Scientist: The target is a SnoaL-like domain protein from Alphaproteobacteria.

Target sequence: MQIPFNFTERASAAFNDRDLDALLGLMSEDFHFVDPMGETTGRAATRAREEALFAAFPDIRVEMSPVVWIARHLAMTAVFTGTFTGDFAIGGHLIPPSGAPFQFRFAGFFTFDDHHATREEVFYDRVALMQALGQGAG

Starting minibinder: GRQDALDAAVWADTVEELQAVYDRVDREAAAGDPADGDLSEDDVDQFILVFMFIYVGFQMGLSPAVIADNLAPRLRRFGLDPDELRRGLEERQQ

Modelled complex:
Amino acid sequence: MQIPFNFTERASAAFNDRDLDALLGLMSEDFHFVDPMGETTGRAATRAREEALFAAFPDIRVEMSPVVWIARHLAMTAVFTGTFTGDFAIGGHLIPPSGAPFQFRFAGFFTFDDHHATREEVFYDRVALMQALGQGAG
Amino acid sequence: GRQDALDAAVWADTVEELQAVYDRVDREAAAGDPADGDLSEDDVDQFILVFMFIYVGFQMGLSPAVIADNLAPRLRRFGLDPDELRRGLEERQQ
Repeated sequence: MQIPFNFTERASAAFNDRDLDALLGLMSEDFHFVDPMGETTGRAATRAREEALFAAFPDIRVEMSPVVWIARHLAMTAVFTGTFTGDFAIGGHLIPPSGAPFQFRFAGFFTFDDHHATREEVFYDRVALMQALGQGAG
Repeated sequence: GRQDALDAAVWADTVEELQAVYDRVDREAAAGDPADGDLSEDDVDQFILVFMFIYVGFQMGLSPAVIADNLAPRLRRFGLDPDELRRGLEERQQ
């Protein structure tokens, strides 16, 4: 496996610098993303998802922390921090900004081939996310 | 959070065992040798991911109910009961 030991450092830095070309360069062309809200395939869908985050949270940052590597899989935890000031397109919804601080912790599970991350699966409490976005439970 | 309920040495041993199983199955697939029974490289990948979800879920302080809910589709794929996992995880936290 030729994946860099510091994948989470590189991904966090690219995200925080808004360098989406660098971030997507860590991923395969058919990169598959899954979370509780749905799934997408391809770099274009991933770029759109990241751009939706930047639109809703212009000051957003991520801190990714590796937890364990087994075979071709990496489990990590991550925290988003920012301020919810723009409309957020997620899961087929458009959520109006609360204007409040946003902080949300989640888990990510990456799968790699010899050169790139080919899949990411994100795992969190859906109710907790909606509450962090200023929505009621549900 | 609930890291105290899980012995770090036991998790490290489990990680090593999963890596060894993966390496064996991967080697057999590369040699064109059919895997024993129904165990494919994809099956091993799914077991690894289930283990990782449980391990990281506890480190994040997620409830057994949330962990089992996120894992339910994968568990059903292998004929496993998500409610049985939830109950087993709840028992270990006691």

Colleague: All structures and binding effects here are computed estimates, untested by experiment.

Scientist: Relative to the starting binder, is the V56D mutant tighter or looser?

Colleague: Looser, by prediction. In the binder's third helix, V56 rests against the target's V67 and F109, while the mutant has no reliably modelled binding position. Burying a charged aspartate against those nonpolar side chains is probably costly.

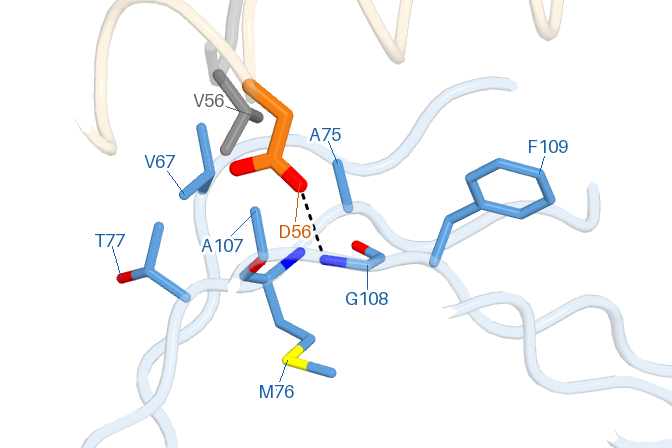
V56D near target V67, A75 and F109, with the old side chain gray, the new one orange and target residues blue. Here and below, any dashes link polar atoms that lie close in one sampled model; the text goes by what most predictions agree on, which may be fewer bonds.

Scientist: What does M60R do to binding?

Colleague: It is predicted to weaken binding greatly. One helical turn along, binder M60 lies across target T77, R105, F106 and A107. With arginine, the complex cannot be modelled with confidence. Repulsion from the target's positive R105 is a plausible cause.

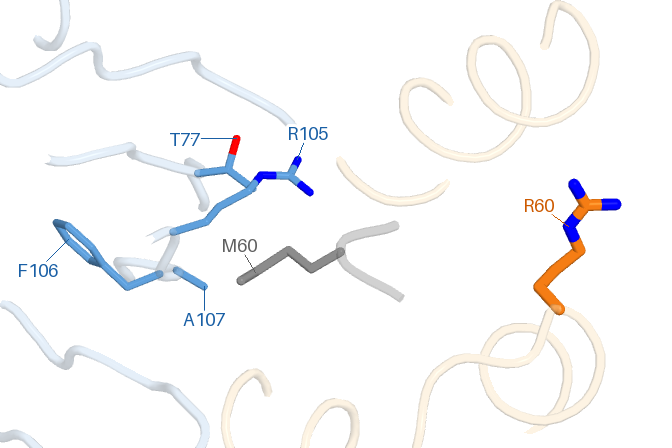
M60R overlaid on the earlier design's pose, beside target T77, R105, F106 and A107.

Scientist: Tell me plainly whether F53M helps or harms.

Colleague: It helps predicted binding, and this mutant becomes the parent sequence. Both side chains reach from helix 3 to target F109, E121 and F123, but flexible methionine may fit them more comfortably than a rigid ring. Elsewhere, binder N70 gains a hydrogen bond to the backbone of target Y124, and binder W11 and L71 meet target V68 and F123, respectively. Binder M52 loses target W69, and binder Y55 loses its packing against target V67.

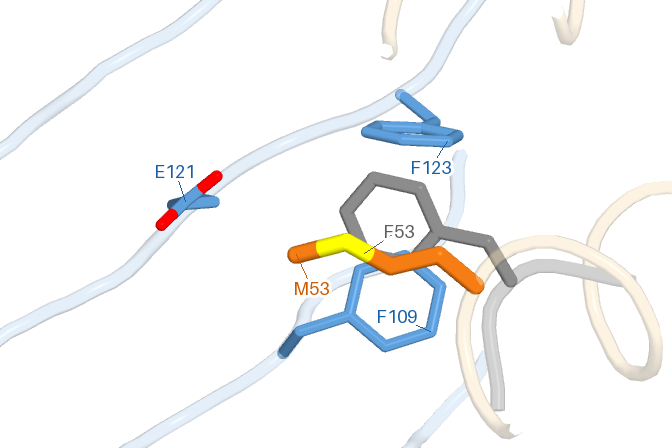
F53M with target F109, E121 and F123.

Scientist: Is the mutant with G57T and N70R tighter or looser than the parent sequence?

Colleague: Tighter in the prediction, so both carry forward. Glycine 57 in helix 3 has no stable partner, whereas threonine reaches target F109 and F123. In helix 4, arginine 70 stays against target F123, trades the backbone hydrogen bond with target Y124 for one with V122, and adds a salt bridge to target E121. Binder L62 also gains packing, though some contacts with target I70, A71 and H73 disappear. Filling a gap and pairing charges could both contribute, but their effects cannot be separated.

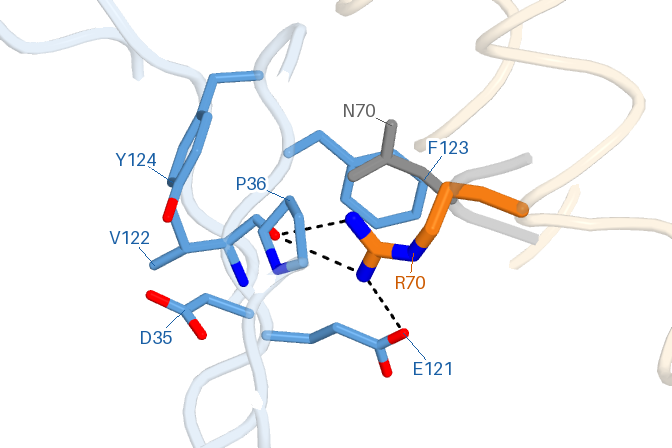
N70R with target E121, V122, F123 and Y124.

Scientist: How does T57I affect binding?

Colleague: It sharply weakens modelled binding. Isoleucine touches target F109 and F123 just as threonine does, so the contacts alone don't explain it. The space may be too tight for the larger side chain, or threonine's hydroxyl may matter.

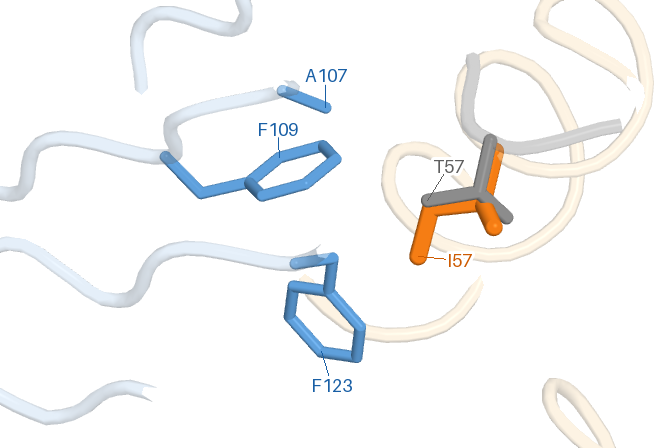
T57I beside target A107, F109 and F123.

Scientist: Do L18R and T57Y together help or harm?

Colleague: They harm predicted binding severely, leaving no dependable bound arrangement. In the parent sequence, L18 in helix 2 touches target I70, and T57 sits against target F109 and F123. Arginine brings charge to a nonpolar contact, and tyrosine brings bulk to a seemingly small space. Either could be responsible.

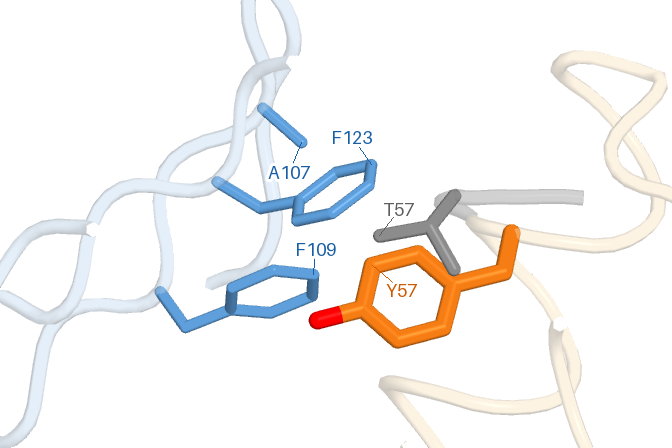
T57Y beside target A107, F109 and F123.

Scientist: With Q46Y and M53Y, is binding tighter or looser?

Colleague: Much looser, as modelled. Binder Q46 only grazes target H73, and tyrosine there finds no lasting contact. Tyrosine 53 keeps methionine's target partners, F109, E121 and F123, and even hydrogen bonds to E121. Since methionine also outperforms phenylalanine here, an aromatic ring may fit poorly, although Q46Y could share the blame.

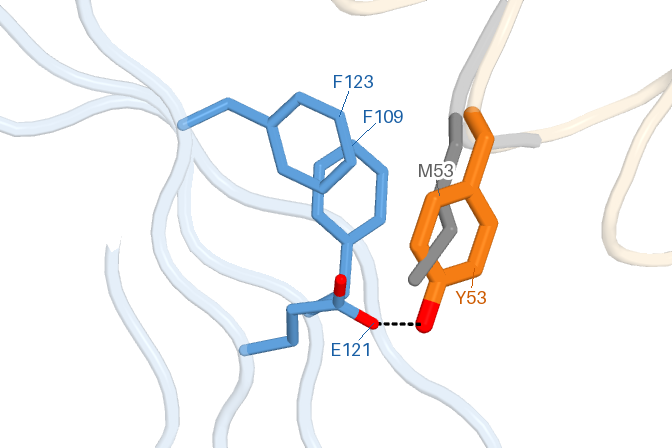
M53Y with target F109, E121 and F123.

Scientist: What do D42L and Y55F do to binding?

Colleague: Nothing notable; predicted binding holds steady, and the parent sequence stays. In helix 3, D42 just brushes target R72, and Y55 brushes target V67. Neither replacement holds a contact, suggesting that the acid and the hydroxyl contribute little.

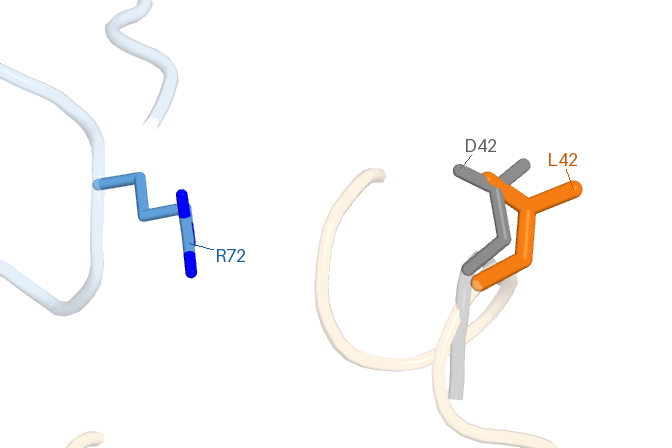
D42L near target R72.

Scientist: Does combining Y22A with V66I help or harm?

Colleague: It helps, by computation, and both join the parent sequence. Alanine 22 in helix 2 touches target I70, as tyrosine does, and isoleucine 66 in helix 4 keeps valine's contact with target D125. With the partners unchanged, there is no clear explanation. Less bulk at one site or more at the other may improve the fit.

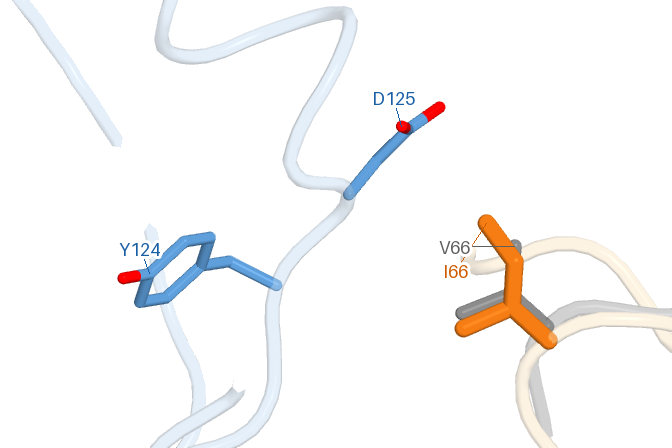
V66I beside target Y124 and D125.

Scientist: Is the mutant carrying R70K and R74I a tighter or a looser binder?

Colleague: It is expected to be far looser. Both binder arginines form salt bridges with target E121. Lysine 70 keeps its bridge and its contact with target F123, but loses target P36 and the hydrogen bond to the V122 backbone. Isoleucine 74 gives up the other bridge, while also removing a positive charge near target R119. The lost polar interactions probably outweigh that relief, though neither substitution is tested alone.

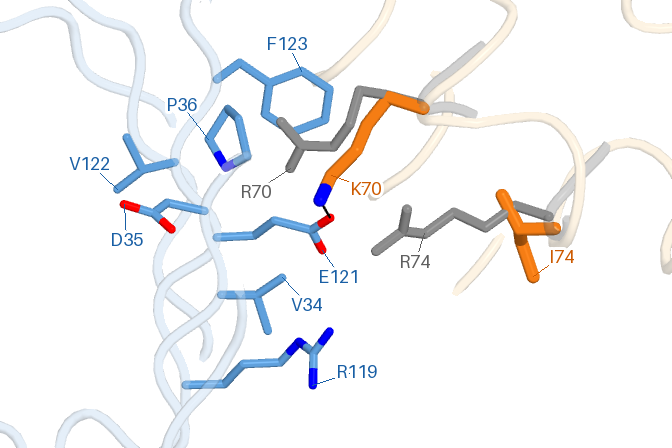
R70K and R74I with target P36, R119, E121, V122 and F123.

Scientist: What happens to binding with D36Y and F51L?

Colleague: It strengthens in the prediction, and both substitutions are kept. Neither binder position, 36 in a loop or 51 in helix 3, steadily touches the target before or after. Binder D42, I48 and M52 actually lose contacts with target R72, I70 and L74, respectively. The interface doesn't account for the gain, which might arise from the binder's own conformation.

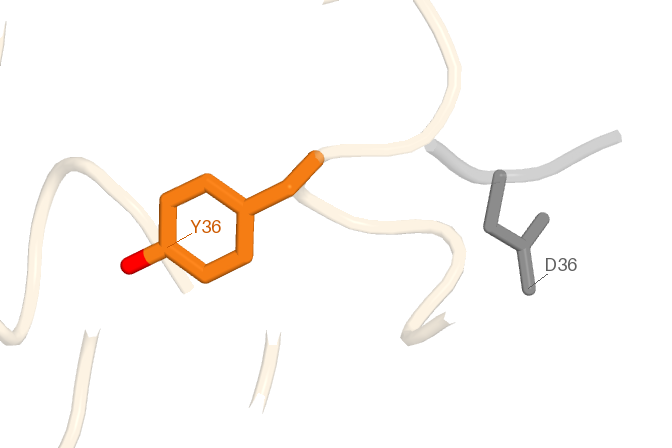
D36Y with the old binder overlaid on the new pose and no target residue close enough to draw.

Scientist: Is D26R a help or a harm?

Colleague: Neither, really, in predicted terms, so it is not kept. Aspartate 26 in helix 2 has no regular target partner, and the longer arginine only skims target A71, probably too lightly to matter.

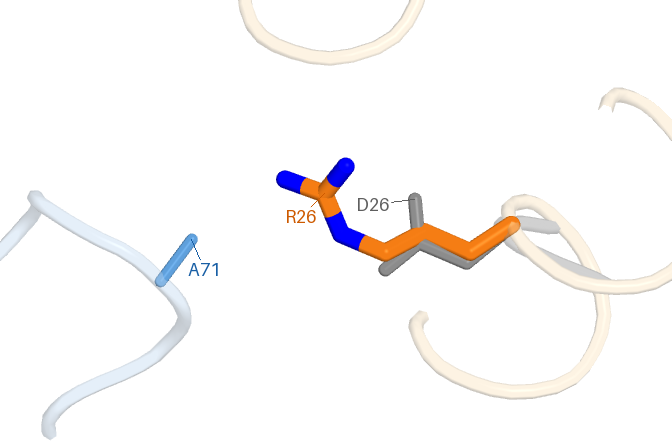
D26R near target A71.

Scientist: Compared with the parent sequence, do R70L and L71F make binding tighter or looser?

Colleague: Looser, according to the models. Both helix 4 positions still touch target F123, but leucine cannot reproduce arginine's salt bridge to target E121 or its hydrogen bond to the V122 backbone. Binder T57 also loses target F109, and binder L62 loses target F123 and D125. This again suggests that arginine's polar end matters, although the larger ring at 71 could also disturb its neighbors.

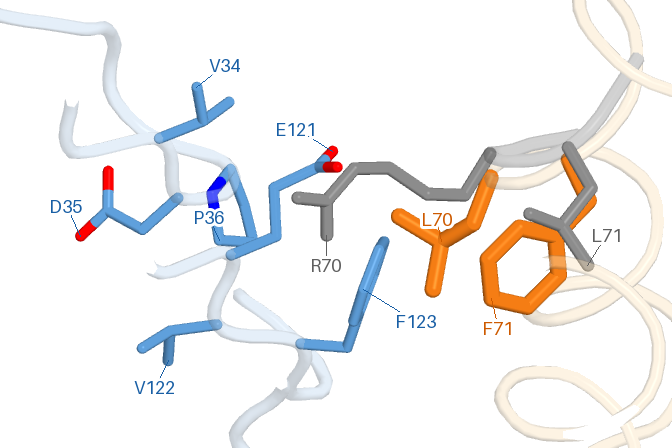
R70L and L71F with target E121, V122 and F123.

Scientist: What do Q19M and M60D do to binding?

Colleague: Little; computed binding is about the same, and neither is adopted. Methionine 19 in helix 2 keeps glutamine's contact with target I70 and adds V68. Aspartate 60 loses target F106 and A107, but stays against T77 and R105 and forms a salt bridge with the latter. That bridge, or the added packing at 19, may offset the loss. The contrast with M60R fits a site that tolerates negative charge better than positive.

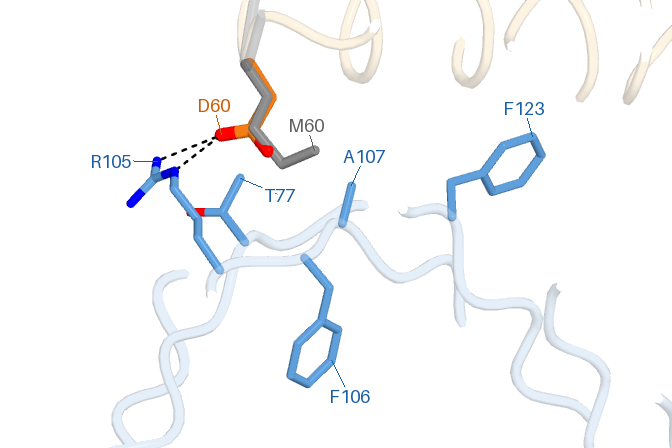
M60D with target T77, R105, F106 and A107.

Scientist: Tell me whether A9V with G37S helps or harms.

Colleague: Neither, as predicted, and the parent sequence is unchanged. Binder position 9 is in helix 1 and position 37 is in a loop, and neither engages the target consistently with either residue.

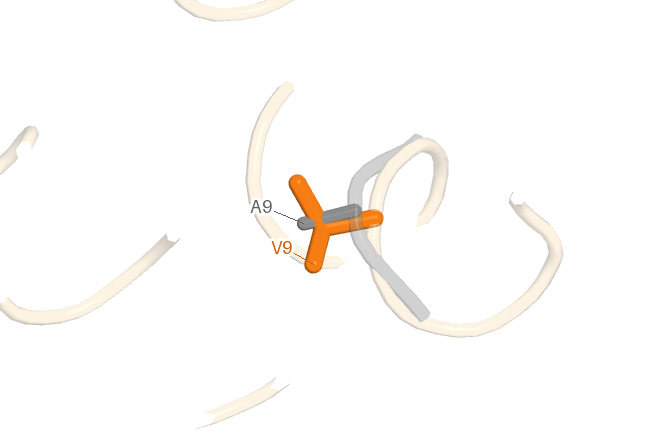
A9V, with no target residue near enough to show.

Scientist: Is the V15L and D42E mutant tighter or looser?

Colleague: Neither; expected affinity roughly matches the parent sequence, which stays. Leucine 15 in helix 2 covers target V67 and V68, as valine does. The longer glutamate at 42 reaches target R72 for a salt bridge, but such pairs often gain little when water competes for them. Meanwhile, binder V56 shifts from target V67 to A75, and binder M60 loses target R105.

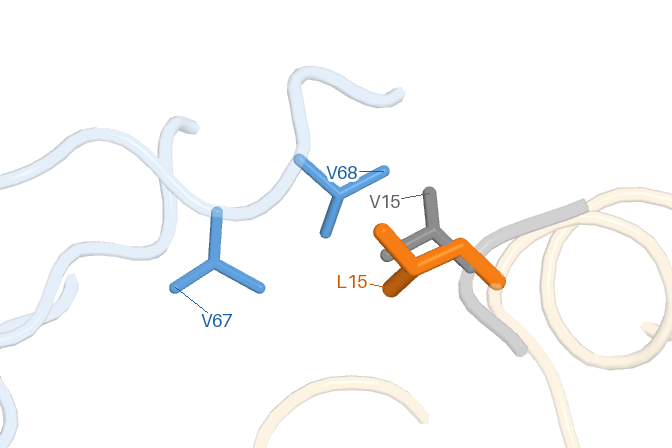
V15L against target V67 and V68.

Scientist: What does R92A do to binding?

Colleague: Predicted binding holds steady, so it is not carried forward. Neither residue at this helix 5 position has a persistent target contact. Binder R70 picks up target D35, with no evident benefit.

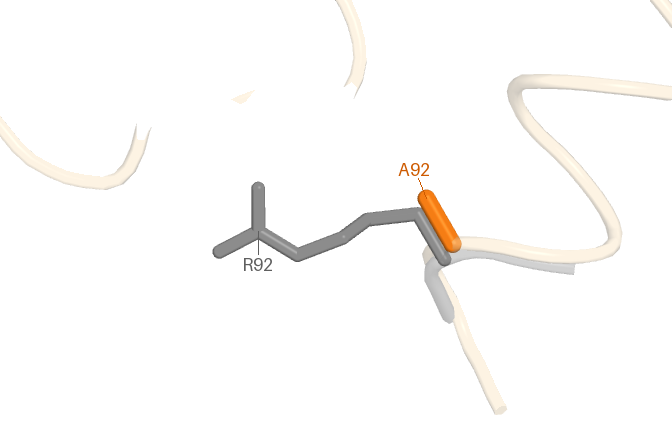
R92A, with no target residue close enough to draw.

Scientist: Which design is best overall?

Colleague: The one carrying Y22A, D36Y, F51L, F53M, G57T, V66I and N70R. It is predicted to bind far better than the start, and its interface is modelled with confidence.

Its sequence is: GRQDALDAAVWADTVEELQAVADRVDREAAAGDPAYGDLSEDDVDQFILVLMMIYVTFQMGLSPAIIADRLAPRLRRFGLDPDELRRGLEERQQ

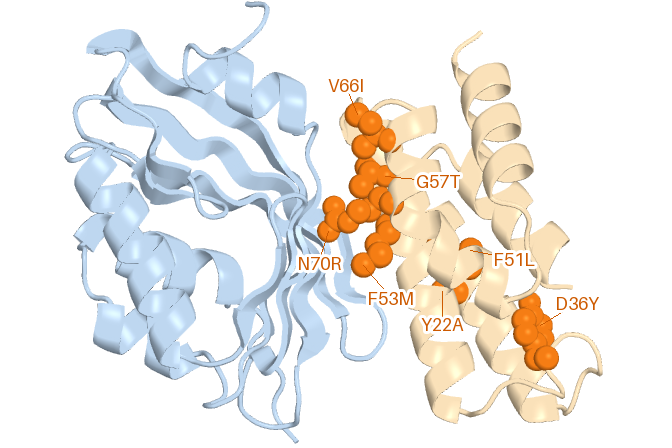
The whole final complex, with the target pale blue, the binder pale orange and side chains that differ from the start as orange spheres.

Scientist: So what does this target want from a binder?

Colleague: The predictions favor closely fitting, uncharged side chains from helix 3 on the target's strands, around V67, F109 and F123. That means flexible methionine at 53, nonpolar valine at 56 and small threonine at 57. Binder M60 extends this patch toward target R105, while binder L49 and M52 cover the side toward target H73, which hydrogen bonds with binder D45. Helix 2 adds V15, L18, Q19 and A22 along target V67, V68 and I70.

On helix 4, they favor arginines at 70 and 74 paired with target E121, with binder R70 also hydrogen bonding to the target backbone. Binder L62, I66 and L71 supply nonpolar packing along target F123 to D125.

They argue against aspartate at 56, larger side chains at 57, aromatic rings at 53 and arginine at 60. Paired substitutions also caution against giving up R70. An added hydrogen bond or salt bridge does not by itself ensure better predicted binding, so fit at the central patch appears to come first.